Interviewer: How does the starting nanobody sit on its target, a DUF3795 domain-containing protein from a Dehalococcoidia bacterium?

Target: MEGEHLAAVCGTYCGSCRIYRARHDIDRKNSERVLQRLSEQLNVPVELVTCEGCLHEGRSSIAFERCEVAQCAASKPGVSRCSDCPDFPCNLIIEHCNCGVPHYSDGLKNICRQQKIGIYEWCQEEYERIRCQFCGVSLDWYAQTCYRCGTKNATRITGFLKDRPPDYTHYRA

Starting binder: EVQLVESGGGVVQPGGSLRLSCVASRINIRFLPMAWYRQTPGNQRDWLATIDDDDGTTYADSVKGRFTVSRDNAKNTVYLQMNSLRPEDTALYYCRDFTLLYWGQGTLVTVSS

Backbone model:
């Protein structure tokens, strides 16, 4: 497990994020190539394509101040994540998860799971889920194949998830 | 520094149309999901529409059928075509990228008789 801070405010697992992987993969040669490619594709300085997650102690993500969900949690005493929030589910998080960005779309399901089993166990589940089945390296949400061994990524996000339920009651155990 | 600049806002009568533009600089939007939001005073920003990097679109129910998001990657620009405008569409309209999460400064749309 890479750390509990990778359970983002919004139910996203940062360990699966393309930007996080581009800097933190254990294969440094692959990490450097991916980082350079991302910087070039977006036409931004490489400093803008590194991220530690929105809950990294002592260092925030470069997007923290621009994310309304992260700012909402930061404004509430005793709330680190939507899974800690007594107002969950609210319009802000529901719209965030349903706004058409595929890797946000599991947020309501993830938050419900985090509430049931806790952040530590949830992060262990996500860490194991995103690993290449053959060689064990961590893969981002959209990787079609493992960069190290070529094995198909069985857990990749492949589509636009338009039919997800609007509330969390669907995901309760 | 990355900048998103909205334009095209103005005053329009109910039933009218406007086309908003969002020009990005110092970031290439070709590979980014982009979105439009709006905000009325005293409220949080409301999501309206998203266009992904493969031009798939998603809309909030309140604007579905009336608003259309599109992009021109050669101009590094995202558009929001707003038809059948209503007084409740009066708001400050923002664009946003969904990778680095930059916001524009907003453009004001007023729908009044």
């Amino acid at each position: 497990m890479e750390g509990e801070h990778l359970a983002a405010v919004c139910g996203t697992y940062c360990g699966s994020c393309r930007i996080y992987r581009a800097r933190h993969d254990i294969d440094r040669k692959n990490s450097e190539r991916v980082l350079q490619r991302l910087s070039e594709q977006l036409n931004v300085p490489v400093e803008l394509v590194t991220c530690e997650g929105c809950l990294h102690e002592g260092r925030s993500s470069i997007a923290f101040e621009r994310c309304e969900v992260a700012q909402c949690a930061a404004s509430k005493p005793g709330v680190s994540r939507c899974s800690d929030c007594p107002d969950f589910p609210c319009n802000l998080i529901i719209e965030h998860c349903n706004c058409g960005v595929p890797h946000y779309s599991d947020g309501l399901k993830n938050i419900c799971r985090q509430q049931k089993i806790g952040i530590y166990e949830w992060c262990q589940e996500e860490y194991e889920r995103i690993r290449c089945q053959f060689c064990g390296v961590s893969l981002d949400w959209y990787a079609q194949t493992c960069y190290r061994c070529g094995t198909k990524n069985a857990t990749r996000i492949t589509g636009f998830l338009k039919d997800r339920p609007p509330d969390y009651t669907h995901y309760r155990a | 520094e990355v900048q998103l600049v909205e334009s095209g806002g103005g005053v329009v009568q109910p039933g009218g149309s406007l086309r908003l533009s969002c020009v990005a600089s110092r970031i290439n939007i070709r590979f980014l999901p982009m979105a439009w939001y709006r905000q009325t005073p005293g409220n949080q920003r409301d999501w309206l529409a998203t266009i992904d990097d493969d031009d798939g679109t998603t809309y909030a129910d309140s604007v579905k059928g009336r608003f259309t998001v599109s992009r021109d990657n050669a101009k590094n620009t995202v558009y929001l075509q707003m038809n059948s405008l209503r007084p409740e569409d009066t708001a400050l309209y923002y664009c946003r990228d969904f990778t680095l999460l930059y916001w524009g400064q907003g453009t004001l749309v007023t729908v009044s008789s």

Designer: All structures and outcomes here are computed, with none measured experimentally. Numbering runs sequentially along each chain. The binder's CDR1 loop meets target Gln41, Leu42 and Val44, while CDR2 reaches target Cys99, Gly100 and Phe160. CDR3 lies across target Leu48, Ala63, Cys67 and Val101 and hydrogen-bonds to target Arg66. This design is the first reference, the running best on which each round builds.

Interviewer: What happens with the binder substitutions Phe31→Ile/Leu101→Glu?

Designer: Phe31 touches target Gln41, and Leu101 rests against target Ala63 and Cys67. The pair is computed to be strongly unfavorable. No reliable pose emerges, possibly because glutamate brings charge into a nonpolar patch.

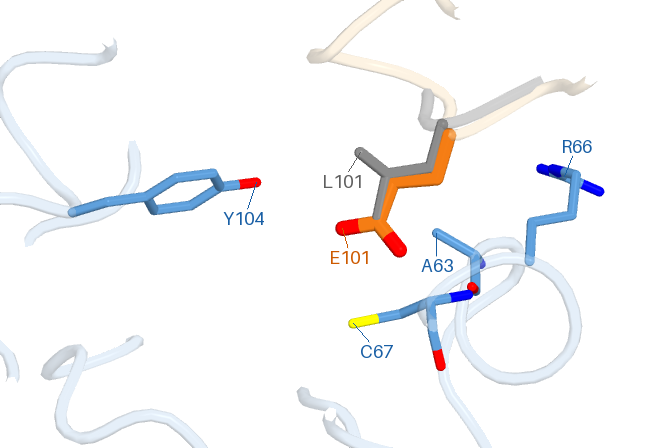
Leu101→Glu overlaid on the reference pose, with the old side chain gray, the new orange, and target Ala63, Arg66, Cys67 and Tyr104 blue. Only one of the repeated predictions is pictured each time, with dashes for its possible hydrogen bonds; the text follows the consensus of the predictions, so the two can differ.

Interviewer: And Ile27→Thr/Thr58→Tyr?

Designer: Ile27 meets target Val44, and Thr58 meets target Gly100 and Phe160. This round is computed to be unfavorable. Thr27 hydrogen-bonds to the target Leu42 backbone and Tyr58 adds target Leu161, but binder Asn28 loses its hydrogen bonds, which may outweigh those gains.

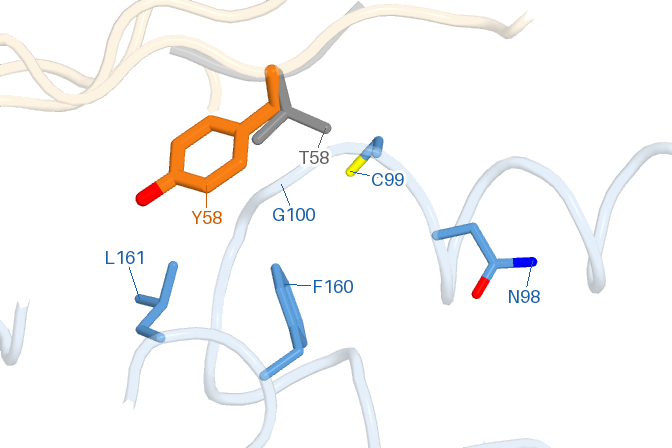
Thr58→Tyr beside target Gly100, Phe160 and Leu161.

Interviewer: What about Leu101→Ala/Tyr102→Ile?

Designer: Leu101 covers target Ala63 and Cys67, while Tyr102 lies against target Arg66. The change is computed to be highly unfavorable. The binder's placement becomes uncertain, perhaps because both smaller side chains give up packing surface.

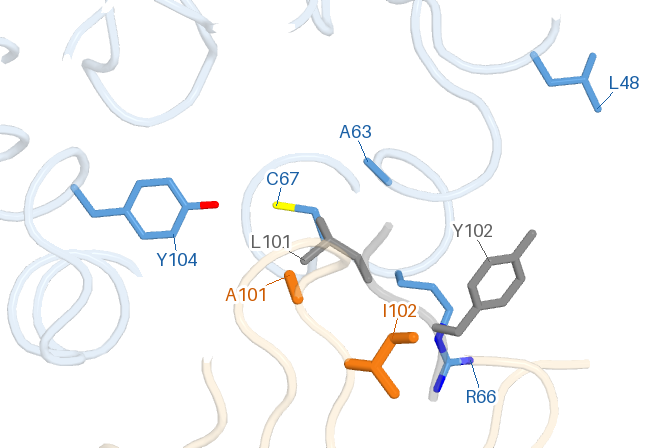
Leu101→Ala/Tyr102→Ile near target Ala63, Arg66 and Cys67.

Interviewer: How does Leu32→Ile/Phe98→Lys fare?

Designer: Leu32 contacts target Leu42, and Phe98 contacts target Cys99, Val101 and Tyr104. The pair is computed to be favorable and becomes the reference. In a shifted pose, Ile32 only grazes target Leu42, Lys98 keeps target Val101, and binder Asn28 loses its hydrogen bonds. Binder Arg96 gains a salt bridge to target Glu68, which may help explain the result.

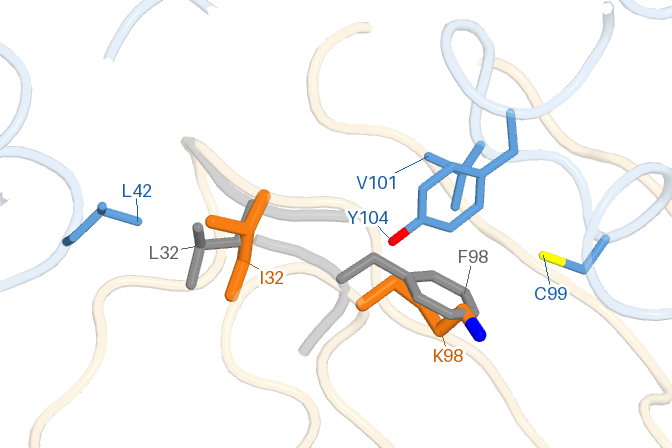
Leu32→Ile/Phe98→Lys with target Leu42, Cys99, Val101 and Tyr104.

Interviewer: What does Pro33→Phe/Thr99→Leu do?

Designer: Pro33 sits on target Val101, and Thr99 on target Leu42. Together the substitutions are computed to be favorable, and both carry forward. Phe33 adds target Pro102, Leu99 adds target Ile19, and the pose shifts, restoring binder Asn28's hydrogen bonds. Larger hydrophobic side chains plausibly cover these nonpolar surfaces better.

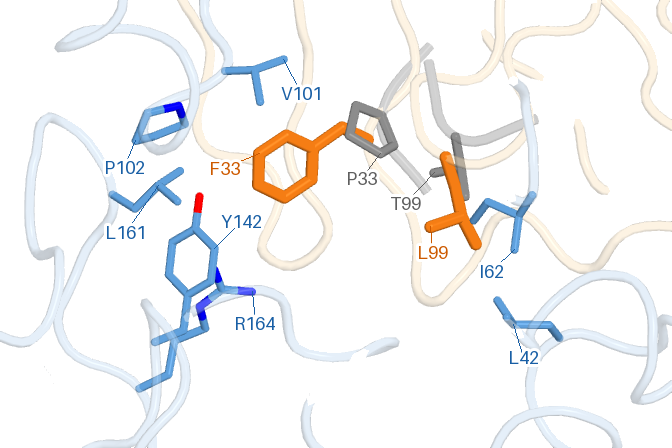
Pro33→Phe/Thr99→Leu among target Leu42, Ile62, Val101 and Pro102.

Interviewer: And Thr58→Ser/Lys98→Phe?

Designer: Thr58 touches target Gly100, and Lys98 touches target Val101. This is computed to be strongly unfavorable. Ser58 makes only glancing contact, while Phe98 adds target Cys99 and binder Leu100 leaves target Leu48. Lost packing may contribute, but either substitution could be responsible.

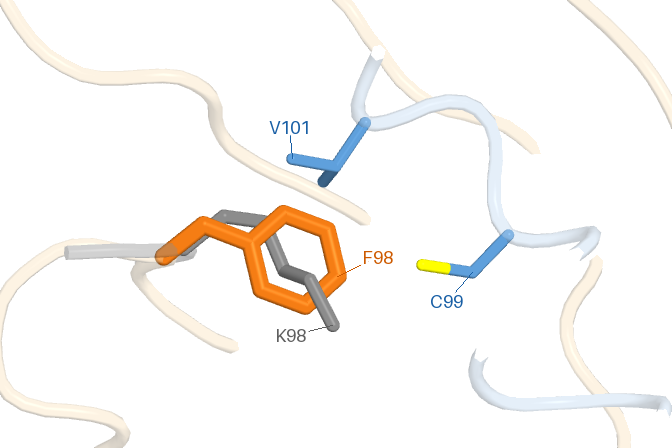
Lys98→Phe beside target Cys99 and Val101.

Interviewer: What comes of Phe33→Ala/Leu100→Ala?

Designer: Phe33 covers target Val101 and Pro102. Leu100 meets target Leu48 and Ile62, and its backbone bonds to target Arg66. Trimming both is computed to be very unfavorable. No dependable pose remains, probably because two hydrophobic contacts shrink at once.

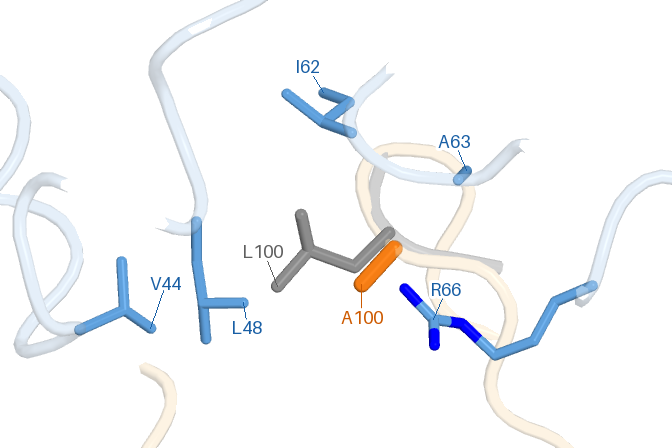
Leu100→Ala overlaid on the reference pose near target Leu48, Ile62 and Arg66.

Interviewer: How about Leu99→Arg/Leu101→Phe?

Designer: Leu99 touches target Ile19 and Leu42, and Leu101 touches target Ala63, Arg66 and Cys67. The round is computed to be sharply unfavorable. Arg99 loses target Ile19, Phe101 trades target Ala63 for Tyr104, and binder Asn28's hydrogen bonds disappear. Added charge or bulk may unseat the loops.

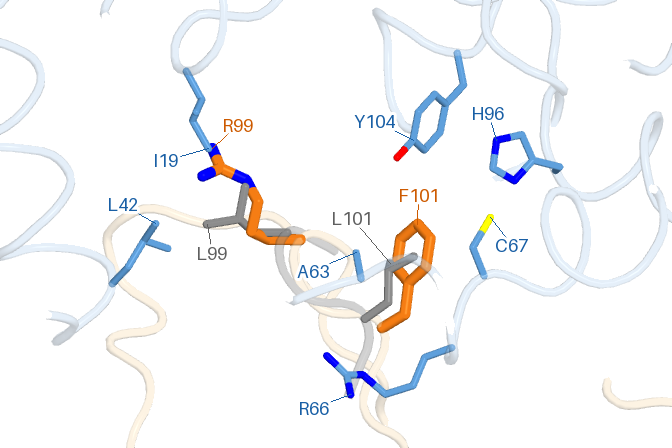
Leu99→Arg/Leu101→Phe with target Ile19, Leu42, Ala63 and Tyr104.

Interviewer: And Phe33→Gly/Tyr102→Leu?

Designer: Phe33's ring rests on target Val101 and Pro102, and Tyr102's on target Arg66. Replacing them is computed to be strongly unfavorable. The binder cannot be placed with confidence, suggesting that at least one ring supplies important packing.

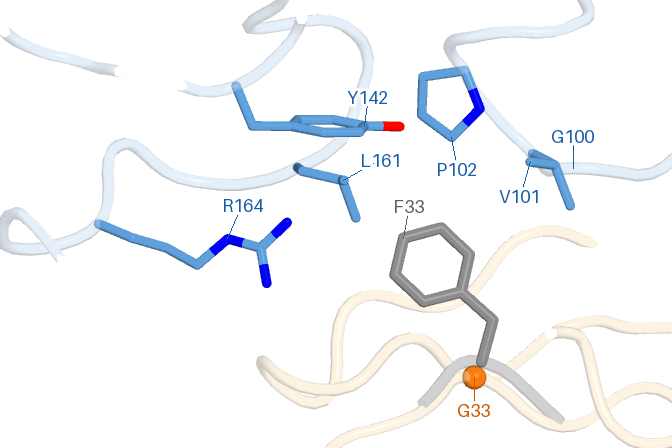
Phe33→Gly overlaid on the reference pose beside target Val101 and Pro102.

Interviewer: What happens with Gly56→Tyr/Lys98→Phe?

Designer: Gly56, in CDR2, has no consistent target contact, while Lys98 meets target Val101. The outcome is computed to be highly unfavorable. Tyr56 finds no steady partner, Phe98 adds target Cys99 and Tyr104, and binder Thr58 loses target Gly100. Both rounds restoring Phe98 fare badly despite its extra contacts, which suggests lysine suits this position, though neither isolates it.

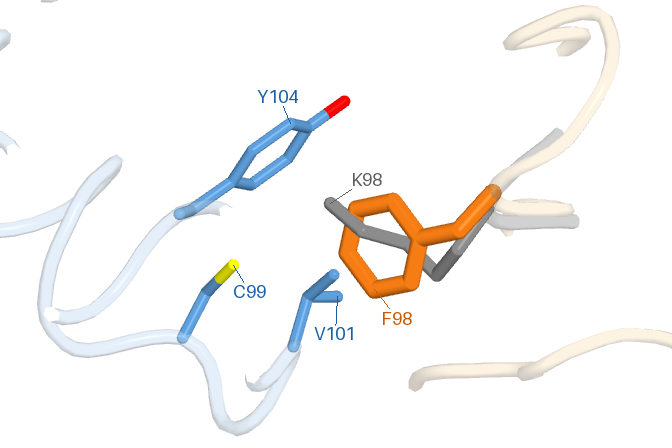
Lys98→Phe with target Cys99, Val101 and Tyr104.

Interviewer: What about Phe31→Leu/Asp54→Glu?

Designer: Phe31 leans on target Gln41, and Asp54 brushes target Lys162. The effect is computed to be roughly neutral, so the reference stands. Leu31 keeps the same partner and Glu54 has no steady one, so a ring at 31 seems dispensable.

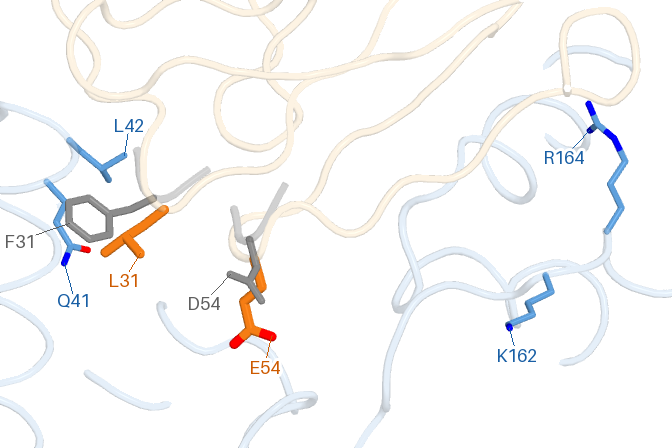
Phe31→Leu/Asp54→Glu near target Gln41 and Lys162.

Interviewer: And Arg26→Lys/Leu100→Phe?

Designer: Arg26 skims target Asn43 and Val44, while Leu100 lies against target Leu48 and Ile62. This is computed to make little difference, and neither is kept. Lys26 stays peripheral. Phe100 loses target Leu48 but retains target Ile62 and the backbone bond to target Arg66, which may suffice.

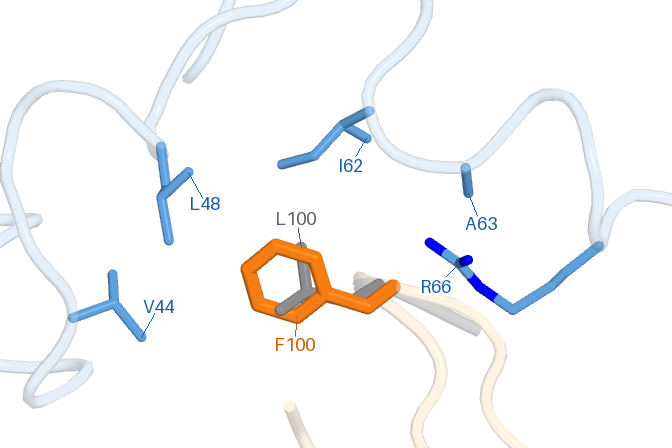
Leu100→Phe beside target Leu48, Ile62 and Arg66.

Interviewer: How does Asp52→Asn/Leu99→Ala fare?

Designer: Asp52 grazes target Phe160, and Leu99 contacts target Ile19 and Leu42. The pair is computed to be about neutral, leaving the reference unchanged. Asn52 has no steady contact and Ala99 only faint ones. The pose shifts, breaking binder Asn28's bonds, but binder Arg26 bonds to target Asn43 and binder Leu100 reaches target Val44, perhaps compensating.

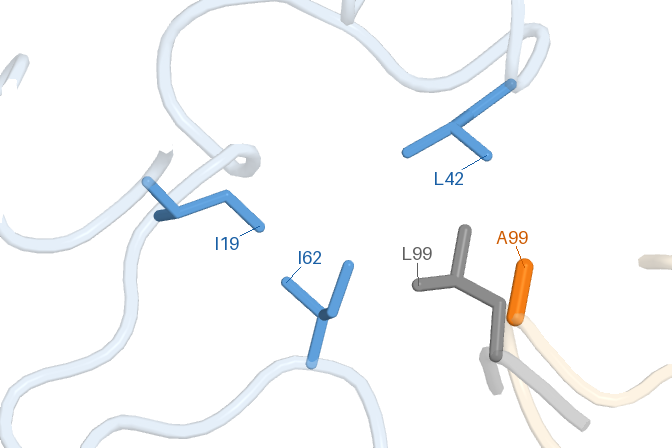
Leu99→Ala with target Ile19, Leu42 and Ile62.

Interviewer: What does Ile27→Phe/Arg96→Pro do?

Designer: Ile27 touches target Val44. Arg96 bonds to the target Arg66 backbone and pairs with target Glu68. The change is computed to be strongly unfavorable, with no trustworthy pose. Proline cannot reproduce those polar interactions and may distort CDR3, though Phe27's bulk could also matter.

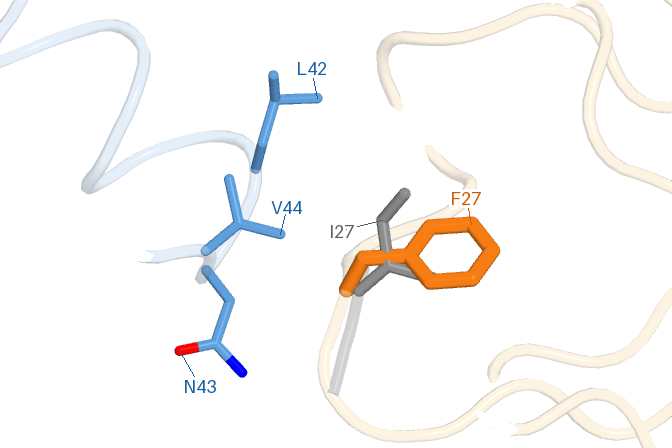
Ile27→Phe overlaid on the reference pose near target Leu42, Asn43 and Val44.

Interviewer: And Asp53→Pro/Leu100→Phe?

Designer: Asp53, in CDR2, has no stable target contact, and Leu100 meets target Leu48 and Ile62. This round is computed to be favorable and becomes the reference. Phe100 trades target Leu48 for Val44, which binder Ile27 releases, and keeps its other partners. Pro53 still lacks steady contact. Since Phe100 is neutral alongside Lys26, proline may help by stiffening CDR2, but the contacts do not settle it.

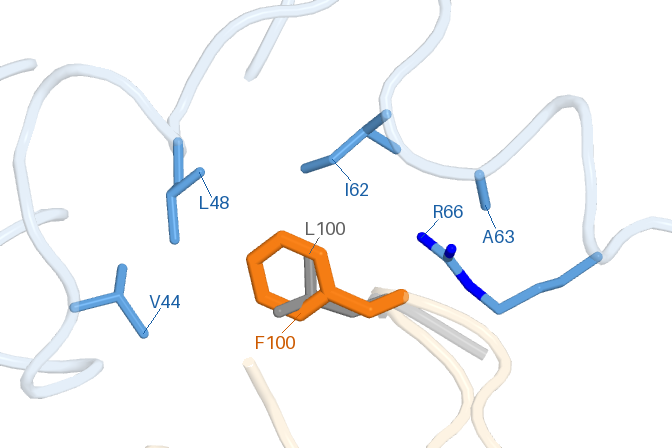
Leu100→Phe among target Val44, Leu48, Ile62 and Arg66.

Interviewer: Which design is best overall?

Designer: The one carrying Leu32→Ile/Pro33→Phe/Asp53→Pro/Phe98→Lys/Thr99→Leu/Leu100→Phe. It is computed to be far more favorable than the start, with a confidently predicted interface.

Final binder: EVQLVESGGGVVQPGGSLRLSCVASRINIRFIFMAWYRQTPGNQRDWLATIDPDDGTTYADSVKGRFTVSRDNAKNTVYLQMNSLRPEDTALYYCRDKLFLYWGQGTLVTVSS

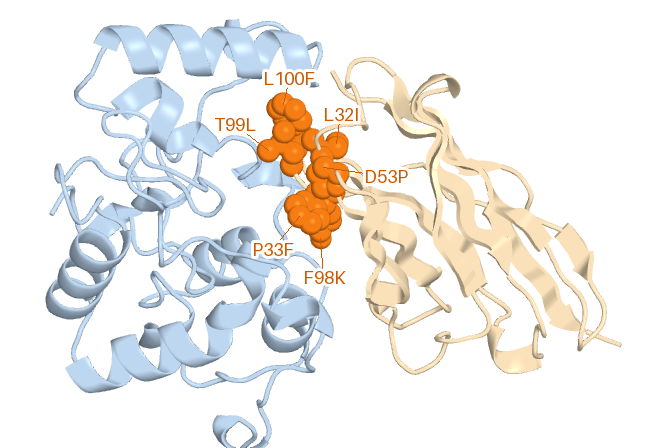
The final complex, with the target pale blue, the binder pale orange, and side chains differing from the start as orange spheres.

Interviewer: What does this target want from a binder?

Designer: The predictions favor hydrophobic packing framed by polar anchors, although paired substitutions leave individual roles inferred. They favor a ring at binder 33 over target Val101 and Pro102, leucine or phenylalanine at 100 against target Ile62, leucine at 101 on target Ala63 and Cys67, and tyrosine at 102 along target Arg66. Binder 99 suits a nonpolar residue near target Leu42, and 98 appears to prefer lysine to phenylalanine.

The anchors are binder Arg96, engaging target Arg66 and Glu68, binder Thr50 on the target Cys99 backbone, and binder Asn28 on the target Gln41 and Leu42 backbone, though some poses manage without Asn28's bonds. The predictions argue against stripping the side chains at binder 33 and 100 to 102, putting charge at 99 or 101, or placing proline at 96.